The target is an acyl-CoA thioester hydrolase from Alphaproteobacteria.

Target sequence: MARSDFKFHVTKRVRYAEIDAQRVVFNSRYLEYFDIGITEYWRAAGVYDRWPDHSSPEFHVARAEVDYKVPILLDEEIDICVRASRVGKSSMTFLFELHGAGKDDLRASGQLINVHVAEAQGAPAPVPDEFLFLFEAFEARALRA

Starting minibinder sequence: SEKKKLEKEFQKKVKKLTKKYKEAKEGKNSPFLGLAIFLDDDDDTFIAVLYTPSGLERVETDDEEELKKAAKKMAEKFEKEIEEIEKQ

Co-folded model of the target and the binder:
């Protein structure tokens, strides 16, 4: 997996509140960065246009993984790179890389495994084909395993 | 490859139609339309997908002639839906 595998990123500046006692980004903030990235990735793929007013299919994070490689410092700008990787029956996997902005400068990598749930019942349910369409079109790649 | 050249040819057409759709829906409360045609790198299979108010249509094929037929029908259907939006 390399930065060139990602078609999408969000740039953000690291703020004072994100730094721990060692003057580096605190480990839990990386999951917040993934959430920022995935939110804007869904927007770029057209999810919020298709499902306005927060009506999109509901997903819950079932697994989160982060590999911490190089610390991120206060006031740095970082690129949060995001892509859909695979779709299972009820789950979608999103891959992430964090880089110094505009650089091939890997600071962290990771993934989120999200499980689709039926709104009425909260039980796992198959990922809707309409939702899958948006990401297959964005990535120009089949995502079903 | 020949499949990659065909993919690029269709993606140019899809890009043109998608632009026409976005222009047609500007300022209107119109239905979502989608058209995507690509070559899956994992198995060299063409995938064509059309989303319209009538539902989702999907064709998977390794046959260039089957792809051309499906893509032509889907593009015509997509364009017809654009024309309905333009009448609004």
């Amino acid at each position: 997996m390399a930065r060139s595998d990602f078609k999408f990123h969000v740039t953000k500046r690291v703020r004072y509140a994100e730094i721990d006692a060692q003057r580096v980004v605190f480990n839990s903030r990386y999951l917040e960065y993934f959430d920022i990235g995935i939110t804007e990735y869904w927007r770029a793929a057209g999810v919020y246009d298709r499902w306005p007013d927060h009506s999109s299919p509901e997903f819950h994070v079932a697994r989160a993984e982060v590999d911490y490689k190089v610390p991120i410092l206060l006031d740095e700008e970082i690129d949060i790179c995001v892509r859909a990787s695979r779709v299972g029956k009820s789950s979608m996997t999103f891959l992430f890389e964090l880089h110094g902005a505009g650089k091939d400068d890997l600071r962290a990598s990771g993934q989120l495994i999200n499980v689709h749930v039926a709104e009425a019942q909260g039980a796992p349910a198959p990922v809707p084909d309409e939702f899958l369409f948006l990401f297959e079109a964005f990535e120009a790649r089949a995502l079903r395993a | 490859s020949e499949k990659k050249k065909l993919e690029k040819e269709f993606q140019k057409k899809v890009k043109k139609l998608t632009k026409k759709y976005k222009e047609a829906k500007e300022g209107k409360n119109s239905p979502f339309l989608g058209l995507a045609i690509f070559l899956d790198d994992d198995d060299d299979t063409f995938i064509a997908v059309l989303y319209t108010p009538s539902g989702l249509e999907r064709v998977e094929t390794d046959d260039e002639e089957e792809l051309k037929k499906a893509a032509k029908k889907m593009a015509e259907k997509f364009e017809k839906e654009i024309e309905e939006i333009e009448k609004q």

All structures and effects on binding come from computational prediction rather than measurement.

The first variant of the binder is Val49Phe/Leu56Phe/Arg58His. In its parent, the starting design, these strand residues respectively contact target Phe133, lie against Asp129 and form a salt bridge with Glu136. Predicted binding deteriorates, and no reliable complex emerges. Added bulk and the loss of a positive charge are both plausible causes.

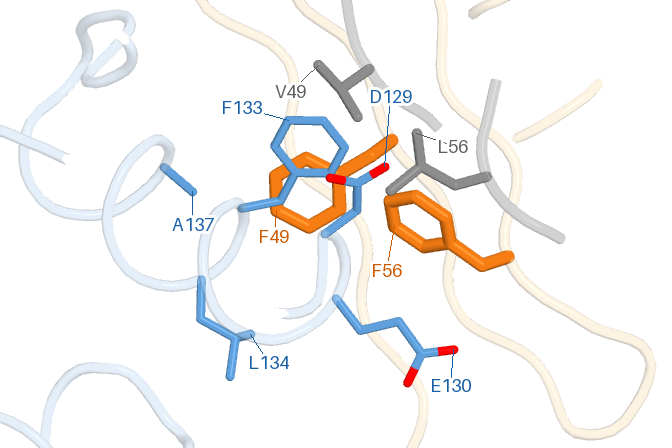
Val49Phe and Leu56Phe near target Asp129 and Phe133, with old side chains gray, new ones orange and target residues blue. Only one of the repeated predictions is pictured each time, with dashes for its possible hydrogen bonds; a bond that most other predictions lack is treated as absent in the text.

Phe38His/Tyr51Phe/Leu56Pro alters all three binder strands. Phe38 rests on target Glu136, Ala140 and Arg141, Tyr51 hydrogen-bonds to Arg50 and Glu130, and Leu56 meets Asp129. The modelled grip loosens, leaving the binder's placement uncertain. Phenylalanine lacks tyrosine's hydrogen-bonding hydroxyl, and proline may disrupt the strand.

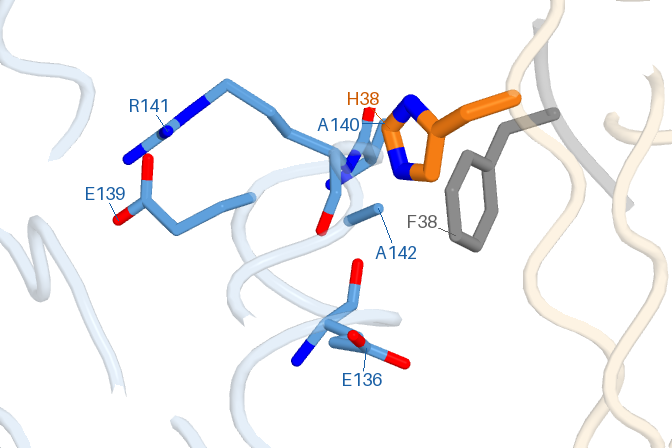
Phe38His, overlaid on the parent's pose, near target Glu136, Ala140 and Arg141.

Gly34Phe/Phe38Tyr/Arg58Ile replaces a glycine that grazes target Phe133, the ring on Ala140 and Arg141, and the partner of Glu136. Following these swaps, predicted binding is reduced, with no dependable docking. Isoleucine cannot form the salt bridge, and a ring may not fit in place of glycine.

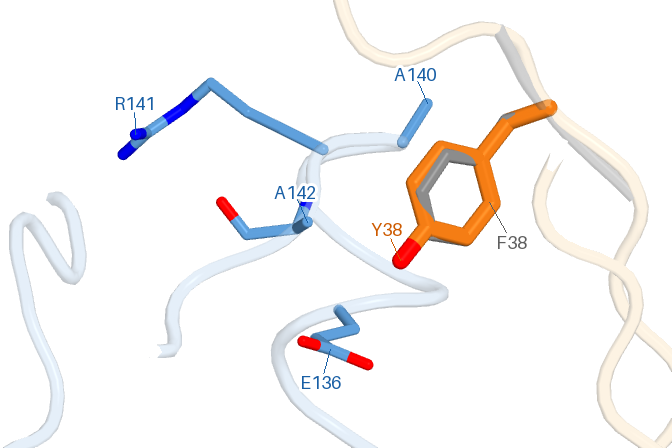
Phe38Tyr, overlaid on the parent's pose, near target Glu136, Ala140 and Arg141.

Phe38Ala/Asp40Asn/Tyr51Phe changes both aromatic residues again, along with an aspartate at the fringe of target Ala142. The prediction places it below the parent and leaves the complex unresolved. Losing the ring at 38 and the hydroxyl at 51 could weaken both ends of the interface.

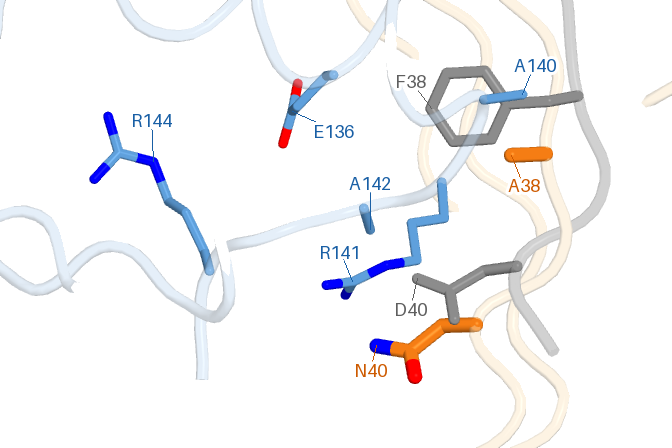
Phe38Ala and Asp40Asn near target Ala140, Arg141 and Ala142.

Phe38Gln/Val49Tyr/Tyr51Asp replaces residues that face target Arg141, Phe133 and Glu130, respectively. The predicted binding outlook is negative, and no clear binding mode appears. Aspartate at 51 may be repelled by the target's Asp129 and Glu130, while glutamine offers less nonpolar surface than phenylalanine.

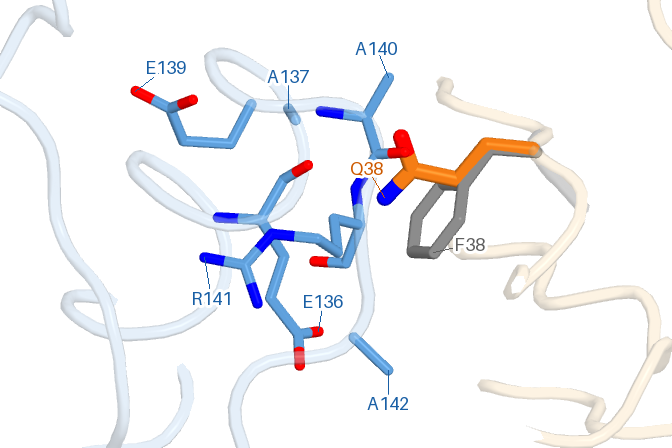
Phe38Gln, overlaid on the parent's pose, near target Glu136, Ala140 and Arg141.

Asp40Asn/Val49Gln/Lys73Glu/Glu84Lys changes the residues beside target Ala142 and Phe133, plus two in the binder's second helix with no steady target contact. The modelled hold is stronger, and this variant becomes the parent. Asn40 lies against target Arg141, Gln49 stays on Phe133, and binder Asp41 makes a backbone hydrogen bond with Ala140. Binder Phe38 takes over from Ala36 on target Ala137, and Tyr51 gains contact with Asp129 but loses its bond to Glu130. Closer seating on the target's loop may explain the gain, though no swap is isolated.

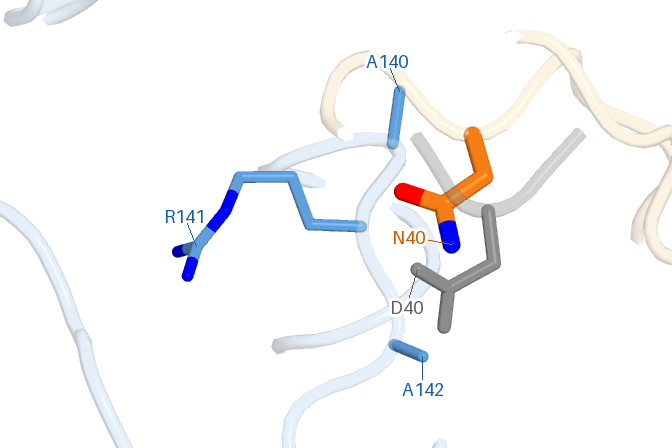
Asp40Asn near target Ala140, Arg141 and Ala142.

Asn40Asp/Ile47Leu/Glu73Lys reverts the residue on target Arg141 and one helix position, and changes an isoleucine that contacts Ala142. Predicted binding improves greatly, making this the new parent. Asp40 remains on target Arg141 and hydrogen-bonds to the Ala142 backbone, while Leu47 lies on Glu136. Binder Tyr51 regains its bond to Glu130 and Leu56 reaches Phe133, although Asp41 loses its links to target Lys7 and Ala140. A carboxylate suits a backbone amide beside an arginine, but the starting design also has Asp40, so its benefit probably depends on the surrounding swaps.

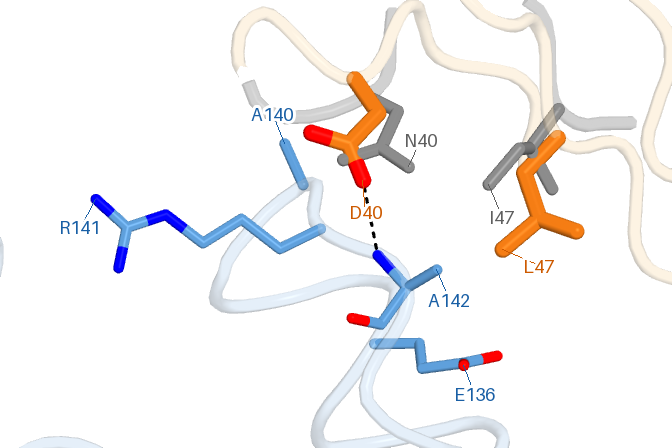
Asn40Asp and Ile47Leu near target Glu136, Arg141 and Ala142.

Gly34His/Ala36Leu/Gln49Leu/Leu56Ile changes residues clustered around target Phe133, with Leu56 also covering Asp129 and Leu132. The predicted grip loosens sharply, and the binder has no well-defined position. Larger side chains at 34 and 36 may crowd the target's ring.

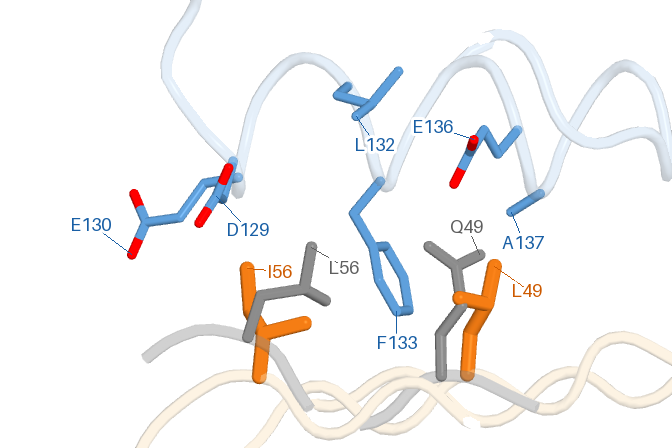
Leu56Ile and Gln49Leu near target Asp129, Leu132 and Phe133.

Asp43Ser/Gln49Met/Leu67Ile changes the glutamine on target Phe133 and two residues without steady target contacts, in a loop and the second helix. Following these swaps, predicted binding is enhanced, and all three are carried forward. Met49 spans target Phe133, Glu136 and Ala137, while binder Phe38 leaves Ala137. A flexible, nonpolar chain plausibly fits this helical surface well, although the other swaps may contribute.

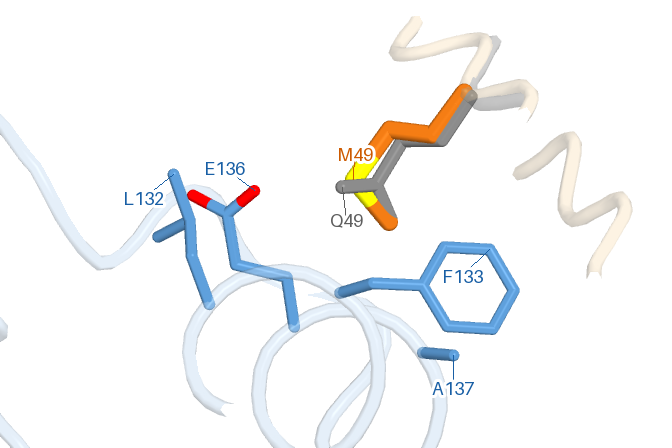
Gln49Met near target Phe133, Glu136 and Ala137.

Phe32Arg/Gly34Ile/Leu39Ile/Leu47Ile replaces a loop ring nestled among target Arg50, Glu130, Phe133 and Leu134, light contacts with Phe133 and Ala140, and the leucine on Glu136. The prediction places it far below the parent. The binder shifts: Arg32 turns to target Gly46 and forms a salt bridge with target Asp49, Ile34 meets Phe133, and Ile47 returns to Ala142. Binder Ala36, Phe38 and Asp40 lose Phe133, Glu136 and Arg141, respectively. The new salt bridge apparently cannot offset the lost packing.

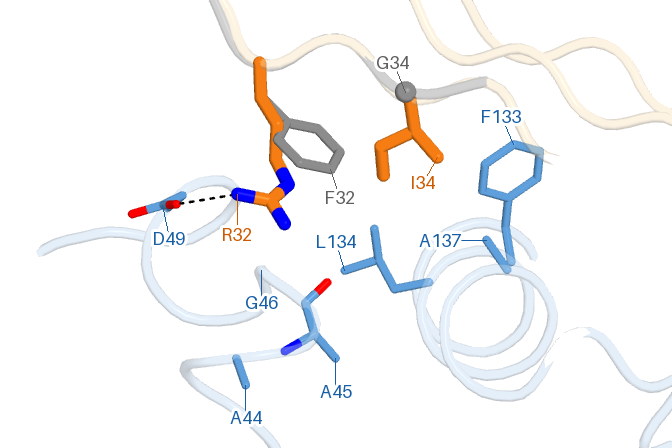
Phe32Arg and Gly34Ile near target Gly46, Asp49 and Phe133, with the parent overlaid on the new pose.

Ala36Val/Phe38Tyr/Asp42Glu slightly enlarges the residue on target Phe133, the ring on Glu136, Ala140 and Arg141, and a loop aspartate now salt-bridged to Arg141. The predicted outlook is strongly negative. Val36 adds target Ala137, but Tyr38 keeps only Ala140 and Glu42 loses the salt bridge. Binder Met49 and Leu56 also lose Ala137 and Leu132, suggesting a fit with little spare room.

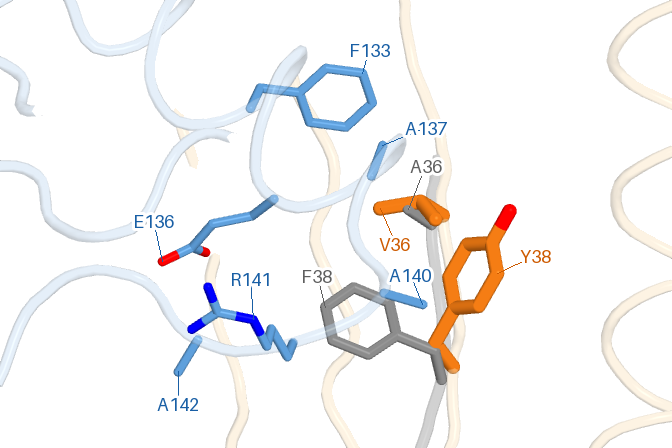
Phe38Tyr and Ala36Val near target Phe133, Ala137, Ala140 and Arg141.

Asp40Glu/Leu56Ile/Arg58Gln/Glu60Ile alters the bond to the target's Ala142 backbone, the packing on Leu132 and Phe133, the Glu136 salt bridge and a marginal contact with Ala142. The modelled hold is much weaker, and no convincing complex forms. Glutamate may overshoot the backbone amide, and glutamine lacks arginine's charge.

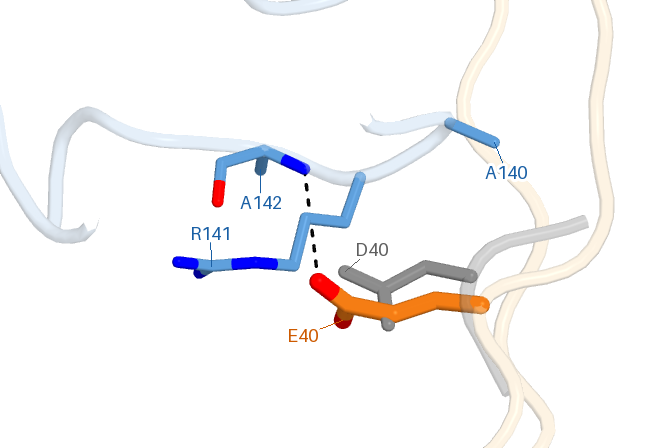
Asp40Glu near target Ala140, Arg141 and Ala142.

Ala36Ser/Met49Glu/Tyr51Phe/Leu56Tyr changes residues that all touch target Phe133, with Met49 also on Glu136 and Tyr51 bonded to Glu130. Predicted binding deteriorates markedly, with the docking left uncertain. Burying a carboxylate near target Glu136 is likely costly, as is removing the hydroxyl at 51.

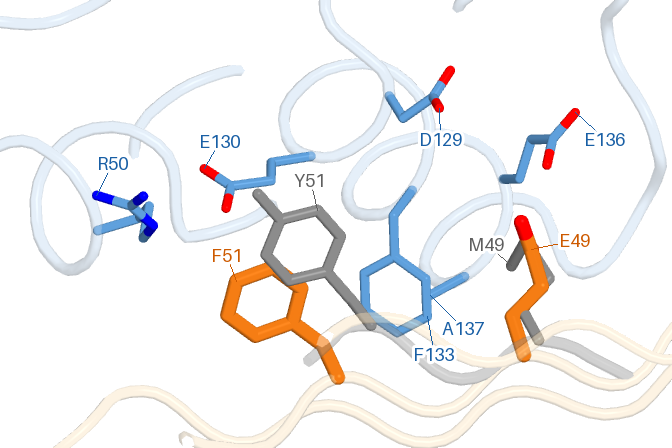
Met49Glu and Tyr51Phe near target Glu130, Phe133 and Glu136.

Phe32Glu/Gly34Val/Leu35Ile/Asp40Phe replaces the ring on target Phe133 and Leu134, two residues that skim Phe133, and the aspartate at Arg141 and Ala142. The computed grip loosens greatly, and no orientation is clearly favored. A charge now replaces a nonpolar contact and a ring replaces a polar one, probably suiting neither site.

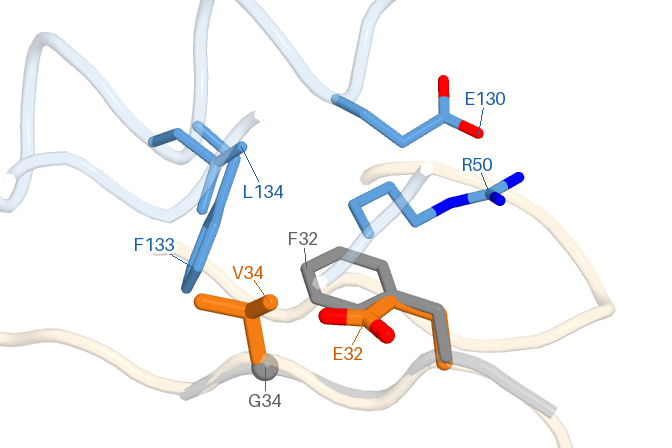
Phe32Glu and Gly34Val, overlaid on the parent's pose, near target Arg50, Glu130, Phe133 and Leu134.

Phe32Asn/Gly34Gln/Leu35Phe changes the same three positions around target Phe133 while keeping binder Asp40. Following these swaps, predicted binding is greatly reduced. Asn32 touches target Arg50 and hydrogen-bonds to Glu130 but leaves Phe133 and Leu134. Gln34 rests on Phe133, which Phe35 only brushes. Binder Leu47, Met49 and Tyr51 also lose contacts, so the new hydrogen bond seems a poor substitute for aromatic packing.

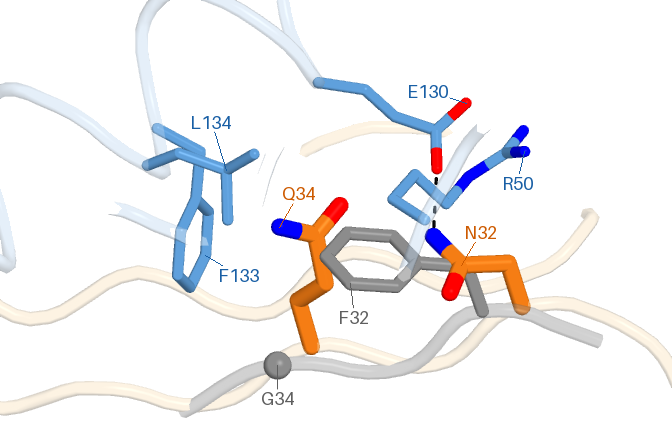
Phe32Asn and Gly34Gln near target Arg50, Glu130, Phe133 and Leu134.

Phe38His/Asp40Met/Arg58His changes residues that engage the target from Glu136 to Ala142. The prediction places it far below the parent and gives no trustworthy arrangement. Methionine cannot reproduce aspartate's hydrogen bond, and histidine is more polar than phenylalanine and, unlike arginine, mostly neutral.

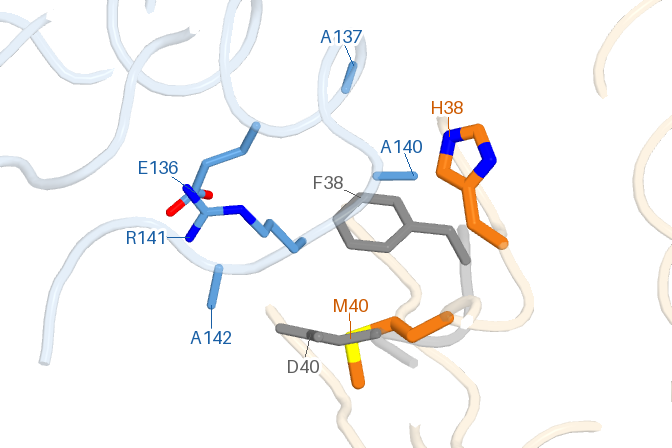
Phe38His and Asp40Met near target Glu136, Arg141 and Ala142.

Phe38Leu/Met49Ala/Tyr51Glu replaces the large side chains covering target Ala140 and Arg141, Phe133 and Ala137, and Asp129 and Glu130, respectively. The predicted outlook is strongly negative, with no settled binding mode. Smaller residues probably leave gaps, and Glu51 would face an acidic patch.

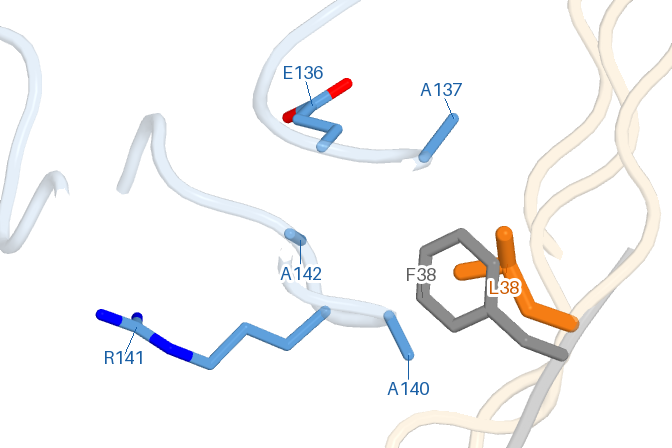
Phe38Leu near target Glu136, Ala140 and Arg141.

Thr18Asn/Gly34Lys/Phe38Gln/Asp40Asn changes a first-helix residue with no steady target contact, the glycine near target Phe133, and the pair on Arg141. The modelled hold is much weaker. Gln38 and Asn40 hydrogen-bond to the target's Ala140 backbone, but the binder moves, and its Phe32 and Ala36 come off Phe133. Since Asn40 also appears in an improved variant, the swaps at 34 and 38 are likelier causes.

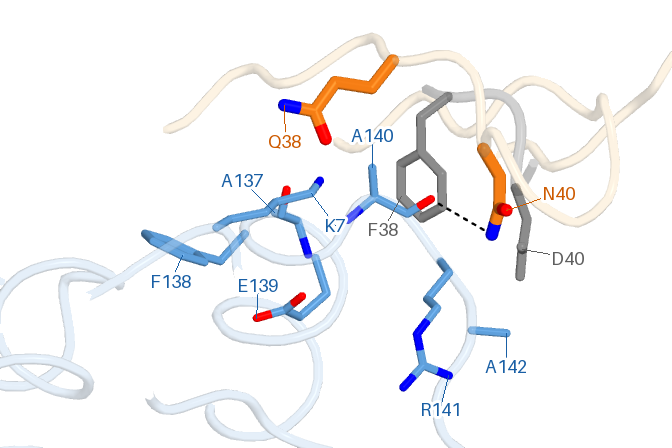
Phe38Gln and Asp40Asn near target Ala140, Arg141 and Ala142.

The best design is the parent established by Asp43Ser/Gln49Met/Leu67Ile. It differs from the start by Asp43Ser/Ile47Leu/Val49Met/Leu67Ile/Glu84Lys and is predicted to bind far better, with a confidently modelled interface.

Final sequence: SEKKKLEKEFQKKVKKLTKKYKEAKEGKNSPFLGLAIFLDDDSDTFLAMLYTPSGLERVETDDEEEIKKAAKKMAEKFEKEIEKIEKQ

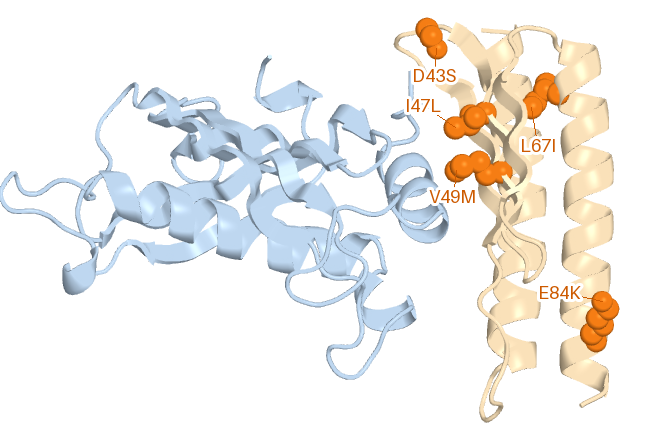
The final complex, with the target pale blue, the binder pale orange and side chains that differ from the start as orange spheres.

The predictions favor a binder that surrounds target Phe133 with largely nonpolar side chains: Phe32, a small Ala36, a flexible Met49, Tyr51 and Leu56. Binder Phe38 and Leu47 extend this packing to target Glu136, with Phe38 continuing onto Ala140 and Arg141. Polar partners complete the interface, pairing binder Tyr51 with target Glu130, Arg58 with Glu136, Asp42 with Arg141, and a short Asp40 with the Ala142 backbone.

The predictions disfavor variants that replace Phe32, Phe38, Tyr51 or Leu56, enlarge Gly34 or Ala36, remove the charge at 58, or put an acid at 49 or 51. Because swaps always come in groups, these are patterns rather than isolated effects. New polar contacts do not appear to compensate for lost packing on target Phe133.